A protein surface that mixes hydrocarbon, exposed backbone and charge asks several things of a binder at once: it must cover the nonpolar groups, find partners for the polar ones, and do both without crowding. Such a site, formed by neighboring strands and helices, was the target here. It belongs to a Phage-Barnase-EndoU-ColicinE5/D-RelE like nuclease 3 domain-containing protein, and variants of a 63-residue minibinder were ranked against it. All structures and binding outcomes described here were computed, and none was measured in a laboratory.

Target sequence, possibly one domain of the protein: MEFATVAKPGAISKVTGVDVRGFRHAVSNQSISHTLKRHGNPKVEAPRGQIAVTPKDFEKLPQIVRLGTVHAPEPHKSLLPRFVIKAEIDGIGYHYVGDVKAGKRRLDMVSLRMKKGSW

Starting binder: MEEKEKAIAFWALIKAGHATLLREAEKASKAKGGKDKEITDEIKEIKAEYRAAKRKFLEELAQ

Predicted starting complex, target first:
């Protein structure tokens, strides 16, 4: 599901090396399920200093991608260009990982992490 | 059938997220008496983004 047009194309282009003007942010059932499986267990997330992600937290996606700041990714094995968006909304910090699907002019959510405060 | 139900439930969340963006931008515009062009342009963008997202959702639902 495409849910927004890129708000900060210059910042994402700088981090990824891809001209992303007009690209659309998208999320899939697979990336939601992956996020919930990896980051949805409070027993796993609490030792990391993080908050478990719930299905309702994806309500924040339009705010995250419009209001957040763009950062370089952590070391990763993805073959796709990758970026991170960090946003703080109501005292909760969001760490949003996206991949660039250049052939589809799309920015796909890979994962979401949450903690109190800023990332 | 399960996939359509998941898509509908997820759309409700995205719709709520866009509504929050619009509400906050409208609040900021009202605080400036509706005279800040940068904020009024942002409101137009938020409305356009909602319409585009809704169109894509309906297209995906129709297959």
């Amino acid at each position: 599901m495409e849910f927004a047009t890129v708000a900060k194309p210059g910042a994402i282009s700088k981090v990824t090396g891809v001209d992303v003007r007009g690209f659309r942010h998208a999320v899939s059932n697979q990336s939601i399920s992956h996020t919930l499986k990896r980051h949805g267990n409070p027993k796993v997330e609490a030792p990391r200093g993080q908050i478990a992600v719930t299905p309702k937290d994806f309500e924040k996606l339009p705010q995250i991608v419009r209001l957040g700041t763009v950062h370089a990714p952590e070391p990763h094995k993805s073959l796709l260009p990758r970026f991170v968006i960090k946003a703080e909304i109501d005292g909760i910090g969001y760490h949003y990982v996206g991949d660039v699907k250049a052939g589809k002019r799309r920015l796909d959510m890979v994962s979401l992490r949450m903690k109190k405060g800023s990332w | 059938m399960e996939e359509k139900e998941k898509a509908i439930a997820f759309w409700a969340l995205i719709k709520a997220g866009h509504a929050t963006l619009l509400r906050e931008a409208e609040k900021a515009s009202k605080a400036k008496g509706g005279k800040d062009k940068e904020i009024t342009d942002e409101i137009k963008e938020i409305k356009a983004e909602y319409r585009a997202a809704k169109r894509k959702f309906l297209e995906e639902l129709a297959q």

In the starting model, the binder's first helix ran from target Asn29, past target Met1 and Phe3, to the helical stretch around target Pro62. Its second helix reached from target Arg66 along the strand residues to target Met1. Each round was compared with the baseline, the best design up to that point. Below, residues belong to the binder unless assigned to the target.

Round 1 tested Phe57Arg in the second helix, where the phenyl ring had rested against target Met1. Predicted binding was far weaker, and the model could not place the binder reliably. A charged guanidinium group was probably a poor substitute for a ring beside the nonpolar methionine side chain. Phe57 stayed.

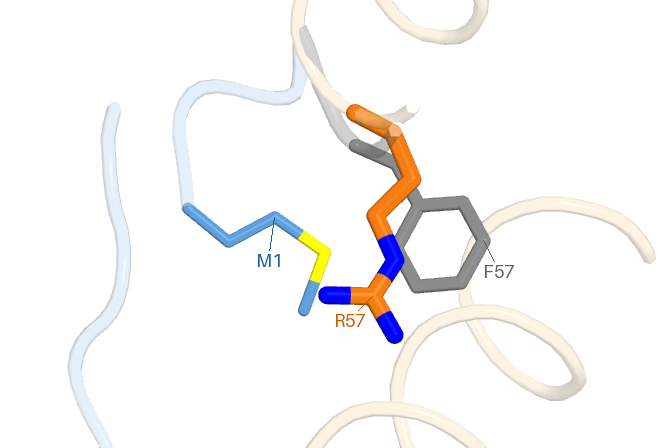
Phe57Arg beside target Met1, with the old side chain in gray, the new one in orange and the target in blue. Each close-up shows one of several predicted models, with close polar atoms joined by dashes; the text counts only contacts that most of the models share.

Round 2 combined Leu13Lys, Ile46Tyr, Glu49Tyr and Phe57Ala. Leu13 had touched target Lys56 and Glu59, Ile46 target Arg66, and Phe57 target Met1. Glu49 had hydrogen-bonded to the backbone and side chain of target Thr5 and formed a salt bridge with target Arg24. The calculation strongly disfavored the set, which gave no dependable complex. Lost nonpolar contact and two bulky new rings could each have contributed.

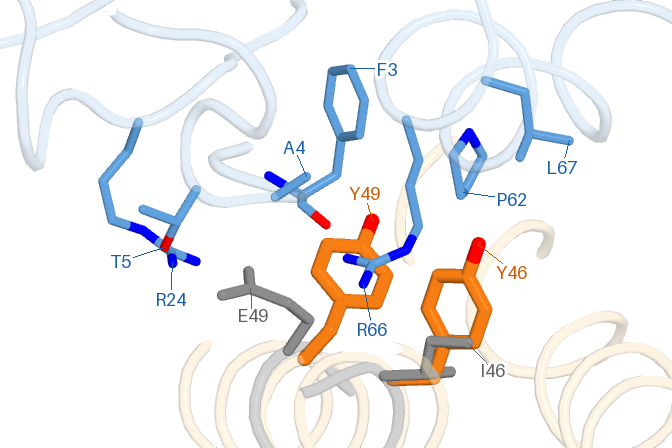
Glu49Tyr and Ile46Tyr, laid onto the earlier design's pose, near target Thr5, Arg24 and Arg66.

In round 3, Glu49His alone replaced the carboxylate that linked target Thr5 and Arg24. The result was a large predicted loss, with the binding mode left uncertain. The rigid imidazole may have fitted badly against the strand, so the missing charge need not have been the cause.

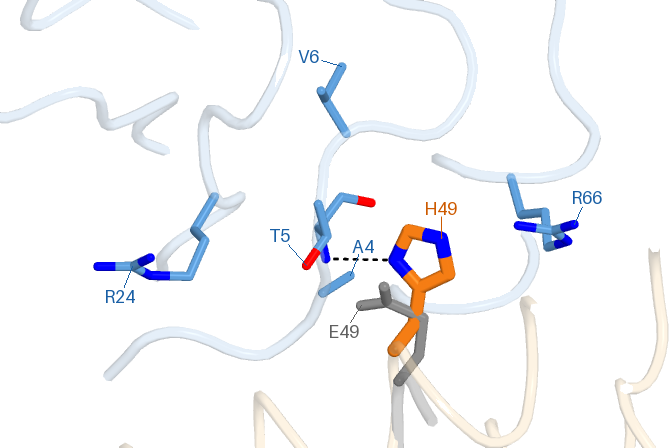
Glu49His with target Thr5, Arg24 and Arg66.

Round 4 made Phe10Leu in the first helix, whose ring had sat among target Met1, Val27, Ile32, Phe58 and Leu61. The modelled interface improved, and this variant became the baseline. Leucine kept only the first three contacts, while Leu13 picked up target Phe58 and Glu3 lost its hydrogen bond to target Asn29. A smaller aliphatic group plausibly settled more easily into this nonpolar patch, although it reached less of it.

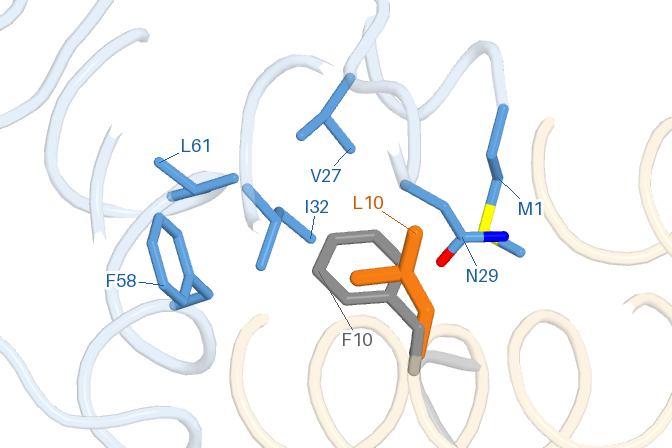
Phe10Leu among target Met1, Val27, Ile32, Phe58 and Leu61.

Ala7Tyr, Leu10Tyr, Gly17His and Ala52Trp came together in round 5. Leu10 had occupied the nonpolar patch, whereas Ala7 had only grazed target Met1 and Asn29, Gly17 target Glu59, Pro62 and Gln63, and Ala52 target Arg24. By the model, the variant was much less likely to bind, and no trustworthy arrangement emerged. Crowding by the four new rings was a reasonable explanation, though none could be singled out.

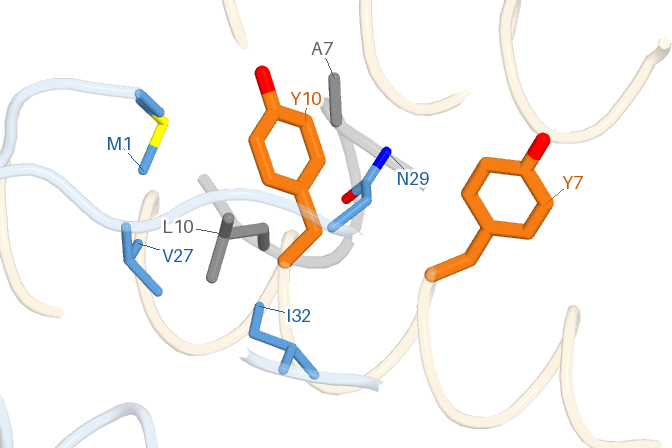
Leu10Tyr and Ala7Tyr near target Met1, Val27, Asn29 and Ile32.

Round 6 used Ala52Gln to lengthen a second-helix side chain that had scarcely reached target Arg24. Predicted binding was essentially unchanged. The glutamine lay against that arginine and hydrogen-bonded to it, but the bond may only have repaid the cost of displacing water and ordering a flexible side chain. The baseline kept alanine.

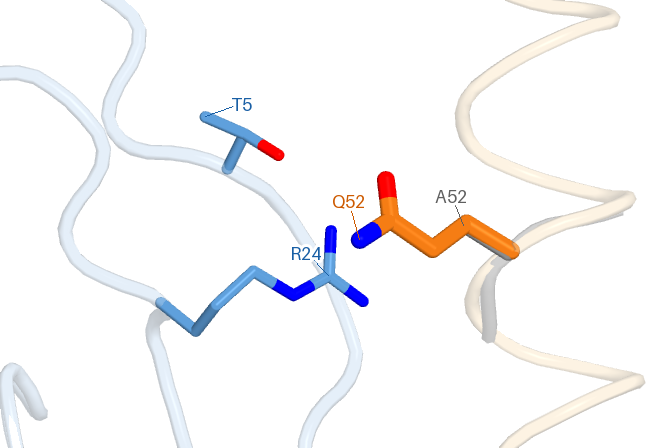
Ala52Gln with target Thr5 and Arg24.

His18Met, in round 7, replaced a first-helix imidazole that had hydrogen-bonded to the backbone of target Phe3 and leaned on target Pro62. The modelled interface deteriorated sharply. Methionine preserved the proline contact but lost the hydrogen bond. Leu10 and Ile14 gained contacts with target Ser28 and Val27, while Leu13, Thr20 and Leu21 parted from target Phe58, Gln63 and Leu67, respectively. The backbone bond probably helped hold the whole helix in register.

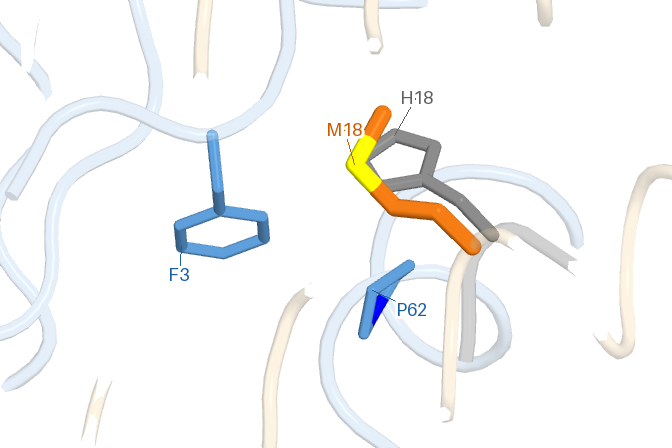
His18Met beside target Phe3 and Pro62.

Round 8 tested Ala7Ile, where the methyl group had been in marginal contact with target Met1 and Asn29. There was a predicted gain, and Ile7 joined Leu10 in the baseline. Isoleucine itself still hardly touched those residues, but Glu60 in the second helix now met target Met1 and hydrogen-bonded to its backbone. The benefit may have been indirect, since the contacts at position 7 did not explain it.

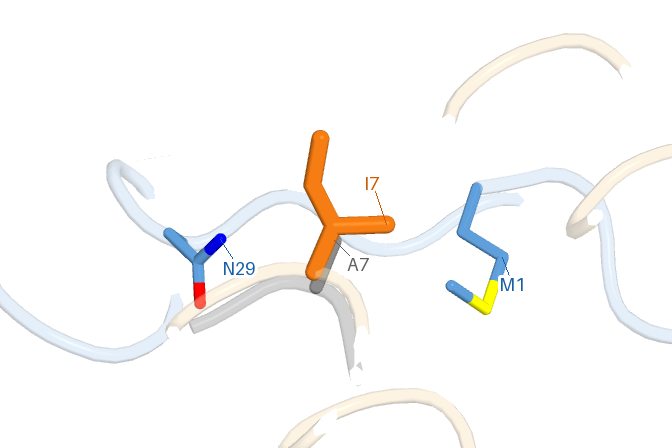
Ala7Ile near target Met1 and Asn29.

Round 9 combined Leu10Met, Glu42Lys, Ile46Met and Glu49Gln. In this baseline Leu10 touched target Met1 and Val27, Glu42 formed a salt bridge with target Arg66, Ile46 lay against the same arginine, and Glu49 joined target Thr5 and Arg24. Predicted binding became far weaker, leaving no reliable geometry. Repulsion between Lys42 and target Arg66 was a plausible cause, but it could not be separated from the other changes.

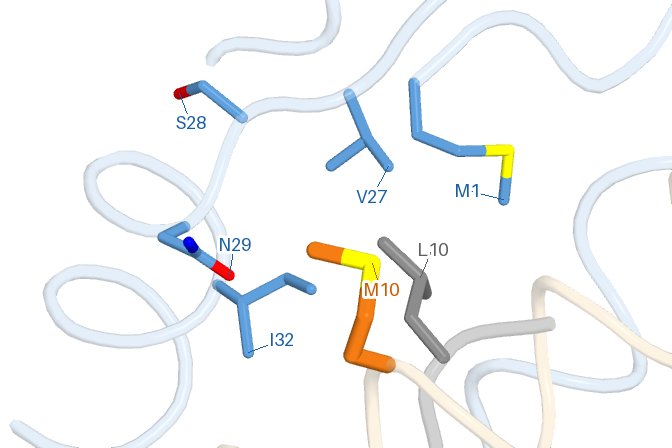
Leu10Met with target Met1, Val27 and Ile32.

In round 10, Ala16Lys put a positive charge on the first helix where alanine had contacted target Glu59. The calculation showed no clear preference, and the baseline stood. Lysine kept the contact and added a salt bridge to the glutamate, an attraction perhaps offset by the partial dehydration of both charges.

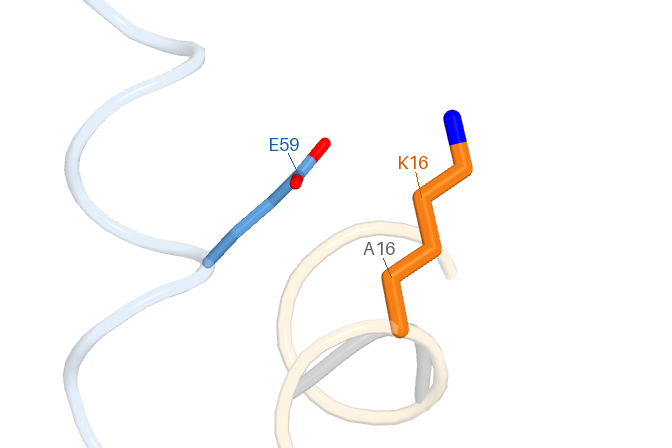
Ala16Lys beside target Glu59.

Round 11 made Glu60Leu, removing the carboxylate that had bonded to the backbone of target Met1. The modelled interface was about as good as before, and the mutation was not kept. Leucine still touched the methionine without the hydrogen bond, suggesting either that the bond was worth little or that nonpolar contact made up for it.

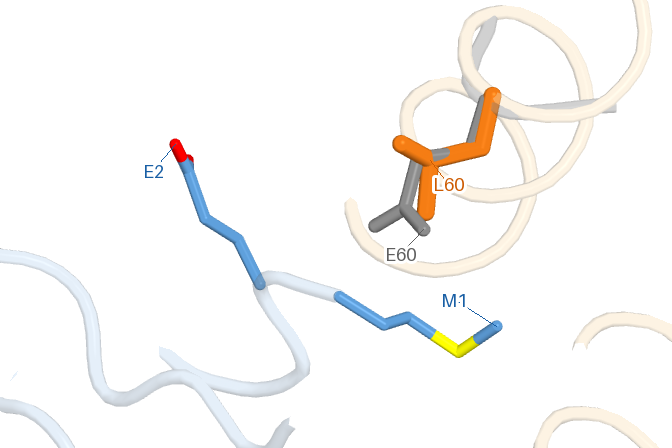
Glu60Leu with target Met1 and Glu2.

Arg51Met, in round 12, altered a second-helix residue with no persistent target contact. It brought neither a predicted gain nor a loss and was set aside. Methionine found no partner either, as would be expected of a position outside the interface.

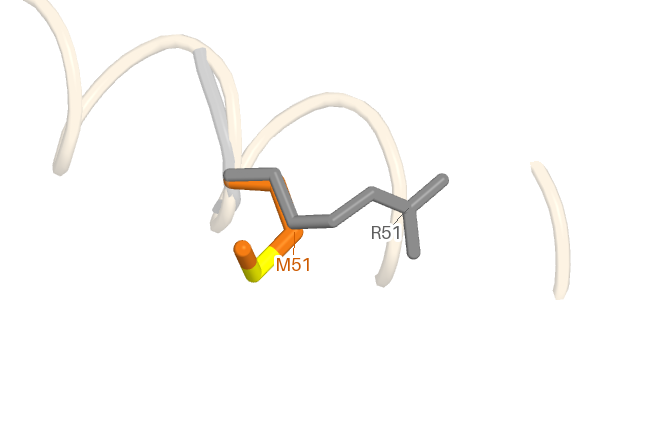
Arg51Met, with no target residue near enough to be drawn.

Round 13 tested Glu49Asn, shortening and neutralizing the side chain that had bonded to target Thr5 and Arg24. Predicted binding held roughly level, so glutamate remained. Asparagine only brushed target Thr5 and Arg66, and Phe57 and Glu60 lost touch with target Met1, while Lys6 gained contact with target Asn29. The glutamate's bonds thus appeared dispensable in this baseline, which supported size or shape as the trouble with histidine.

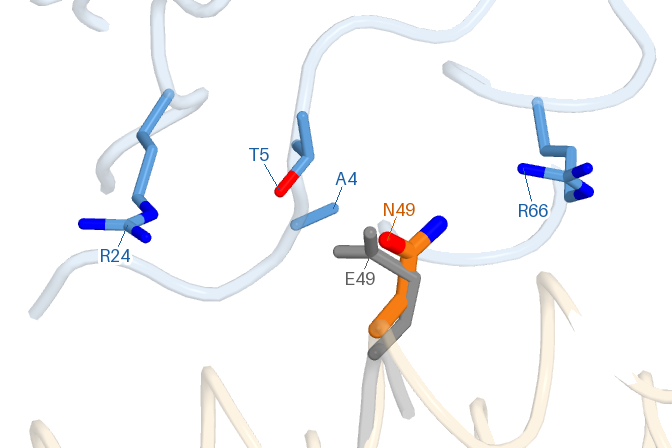
Glu49Asn near target Thr5, Arg24 and Arg66.

In round 14, Ala53Lys replaced a methyl group on the second helix that had sat against target Phe3. The variant was strongly disfavored by the calculation and had no well-defined placement. The helix probably approached the target too closely here to admit a long, charged side chain.

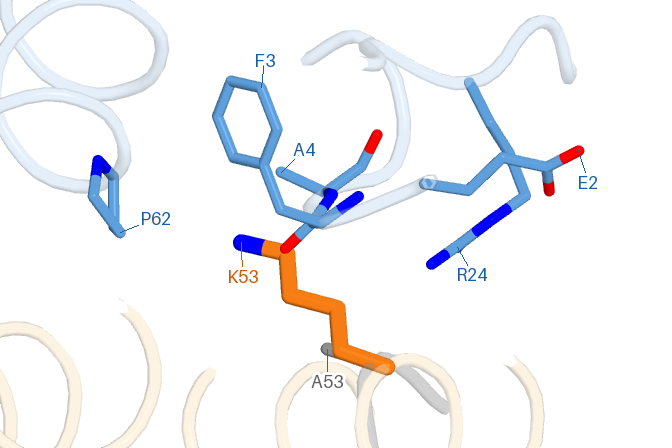
Ala53Lys, superimposed on the earlier design's pose, near target Glu2, Phe3 and Arg24.

Round 15 made His18Arg, at the residue that touched target Pro62 and bonded to the backbone of target Phe3. A large predicted loss followed, and the model settled on no convincing complex. Arginine can donate hydrogen bonds, but its length and charge presumably did not suit a site that had held a compact ring.

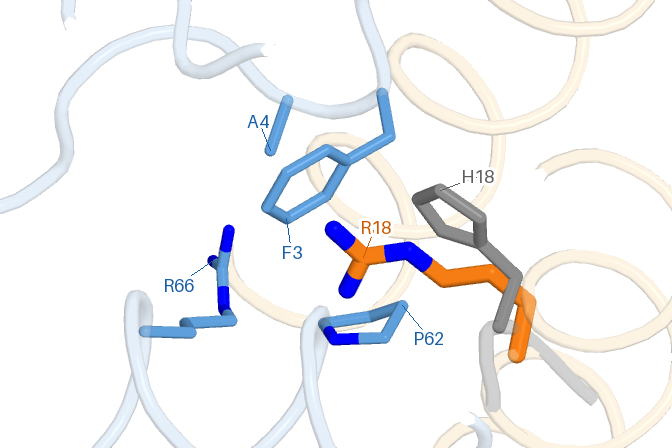
His18Arg, laid onto the earlier design's pose, with target Phe3, Pro62 and Arg66.

Round 16 brought together Lys6Ile, Ala16Ser, His18Tyr and Ala19Lys in the first helix. Lys6 had grazed target Asn29, Ala16 had touched target Glu59, His18 had engaged target Phe3 and Pro62, and Ala19 had lacked a regular partner. By the model, the variant was about as likely to bind as the baseline, which was retained. Ile6 lay against target Asn29, Ser16 hydrogen-bonded to target Glu59, and Lys19 stayed free. Tyr18 reproduced both the backbone bond and the proline contact, suggesting that another polar ring could serve, although the accompanying mutations might have masked a cost.

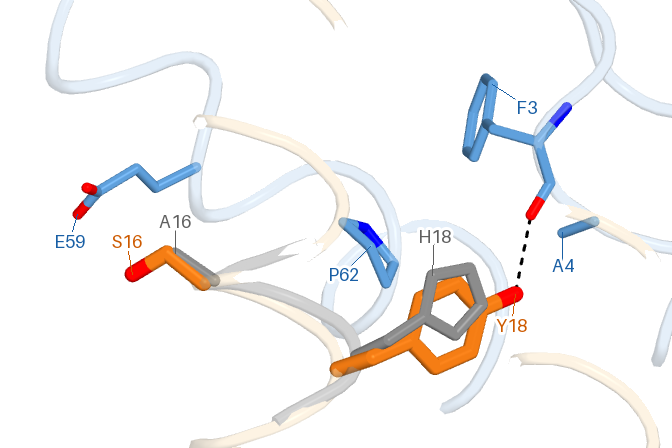
His18Tyr and Ala16Ser with target Phe3, Glu59 and Pro62.

Ala16Lys, His18Asp, Glu49Ser and Ala52Phe formed round 17. They altered, in order, the contact with target Glu59, the hold on target Phe3 and Pro62, the bonds to target Thr5 and Arg24, and a glancing approach to that arginine. The modelled interface deteriorated greatly. Lys16 still touched target Glu59, Ser49 bonded to the backbone of target Thr5, and Phe52 spread over target Glu2, Thr5 and Arg24. Asp18 kept the proline contact but lost the backbone bond, and Phe57 left target Met1. Given the single mutations at position 18, aspartate was the likeliest cause, though it was not tested alone.

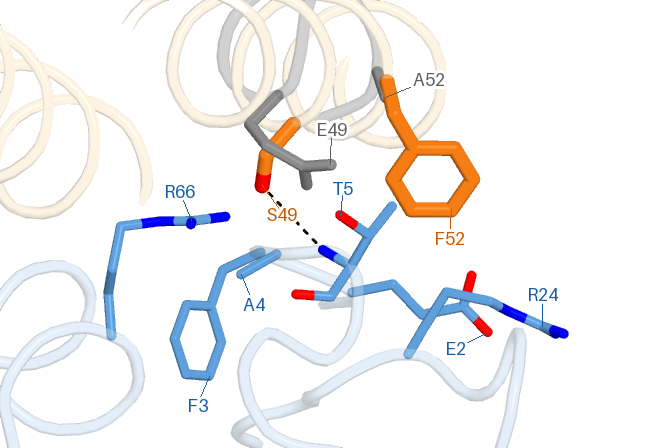
Glu49Ser and Ala52Phe near target Glu2, Thr5 and Arg24.

Round 18 tested Ala16Asn at the alanine beside target Glu59. Predicted binding scarcely moved, and the baseline stayed. The amide added a hydrogen bond to the glutamate, but as with lysine, the new partner seemed to offer little more than water could.

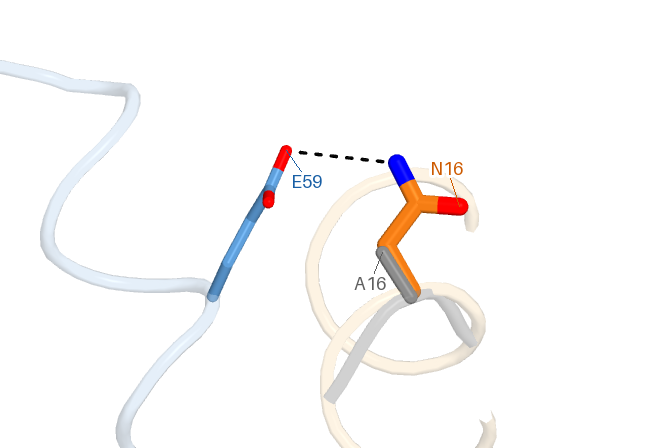
Ala16Asn beside target Glu59.

Round 19 combined Glu2Ser, Ala16Lys, Glu45Gly and Glu49Ser. The binder's Glu2, in a loop, had made no lasting target contact, Ala16 had touched target Glu59, Glu45 had formed a salt bridge with target Arg66, and Glu49 had linked target Thr5 and Arg24. The calculation favored the set, and all four were carried forward. Ser49 kept both hydrogen bonds to target Thr5 without the salt bridge. Gly45 hardly reached target Arg66, against which Glu42 now packed. Lys16 touched target Glu59 but lay near the like charge of target Lys56, and Ser2 remained unengaged. Glu3 and Lys6 gained contacts with target Asn29, while Leu13 left target Phe58, and target Met1 lost its contact with Phe57 and its bond to Glu60. A compact hydroxyl side chain may have suited the strand, but no mutation could take sole credit, particularly as Lys16 and Ser49 had also appeared in round 17.

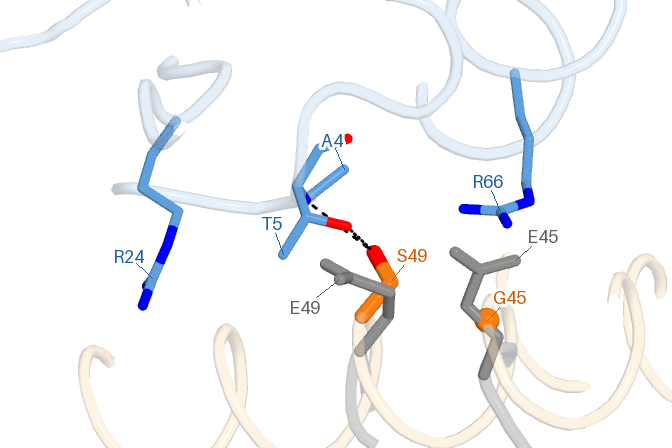
Glu49Ser and Glu45Gly with target Thr5, Arg24 and Arg66.

This variant ranked best overall, carrying Glu2Ser, Ala7Ile, Phe10Leu, Ala16Lys, Glu45Gly and Glu49Ser. Its predicted binding was far stronger than that of the start, and its interface was modelled with confidence.

Final binder: MSEKEKIIALWALIKKGHATLLREAEKASKAKGGKDKEITDEIKGIKASYRAAKRKFLEELAQ

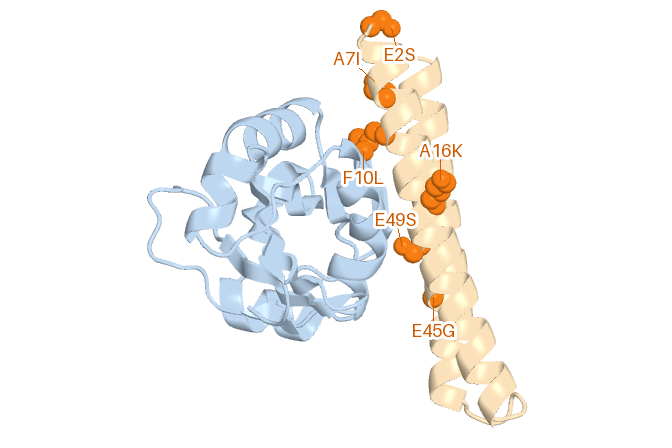
The whole final complex, with the target in pale blue, the binder in pale orange and the side chains that differ from the start as orange spheres.

Taken together, the predictions favored a largely nonpolar face on the first helix: Leu10 against target Met1, Val27 and Ile32, Trp11 on target Met1, Ile14 on target Phe3, Leu61 and Pro62, and Leu21 on the target helix from Pro62 to Leu67. Of these, only position 10 was varied, and leucine was preferred to phenylalanine. Nearby, isoleucine was preferred to alanine at 7. Position 18 appeared to need a ring able to hydrogen-bond to the backbone of target Phe3, meaning histidine or possibly tyrosine.

On the second helix, the favored design had a small Ala53 against target Phe3, a compact polar Ser49 bonded to target Thr5, and Glu42 and Ile46 at target Arg66. The calculations argued against methionine or arginine at 18, histidine at 49, lysine at 53 and arginine at 57, and less directly against adding several bulky rings at once or reversing the charge at 42. Extra polar bonds from positions 16 and 52 made little predicted difference on their own. What the model rewarded at this site seemed to be side chains of fitting size and a well-placed bond to the target's backbone.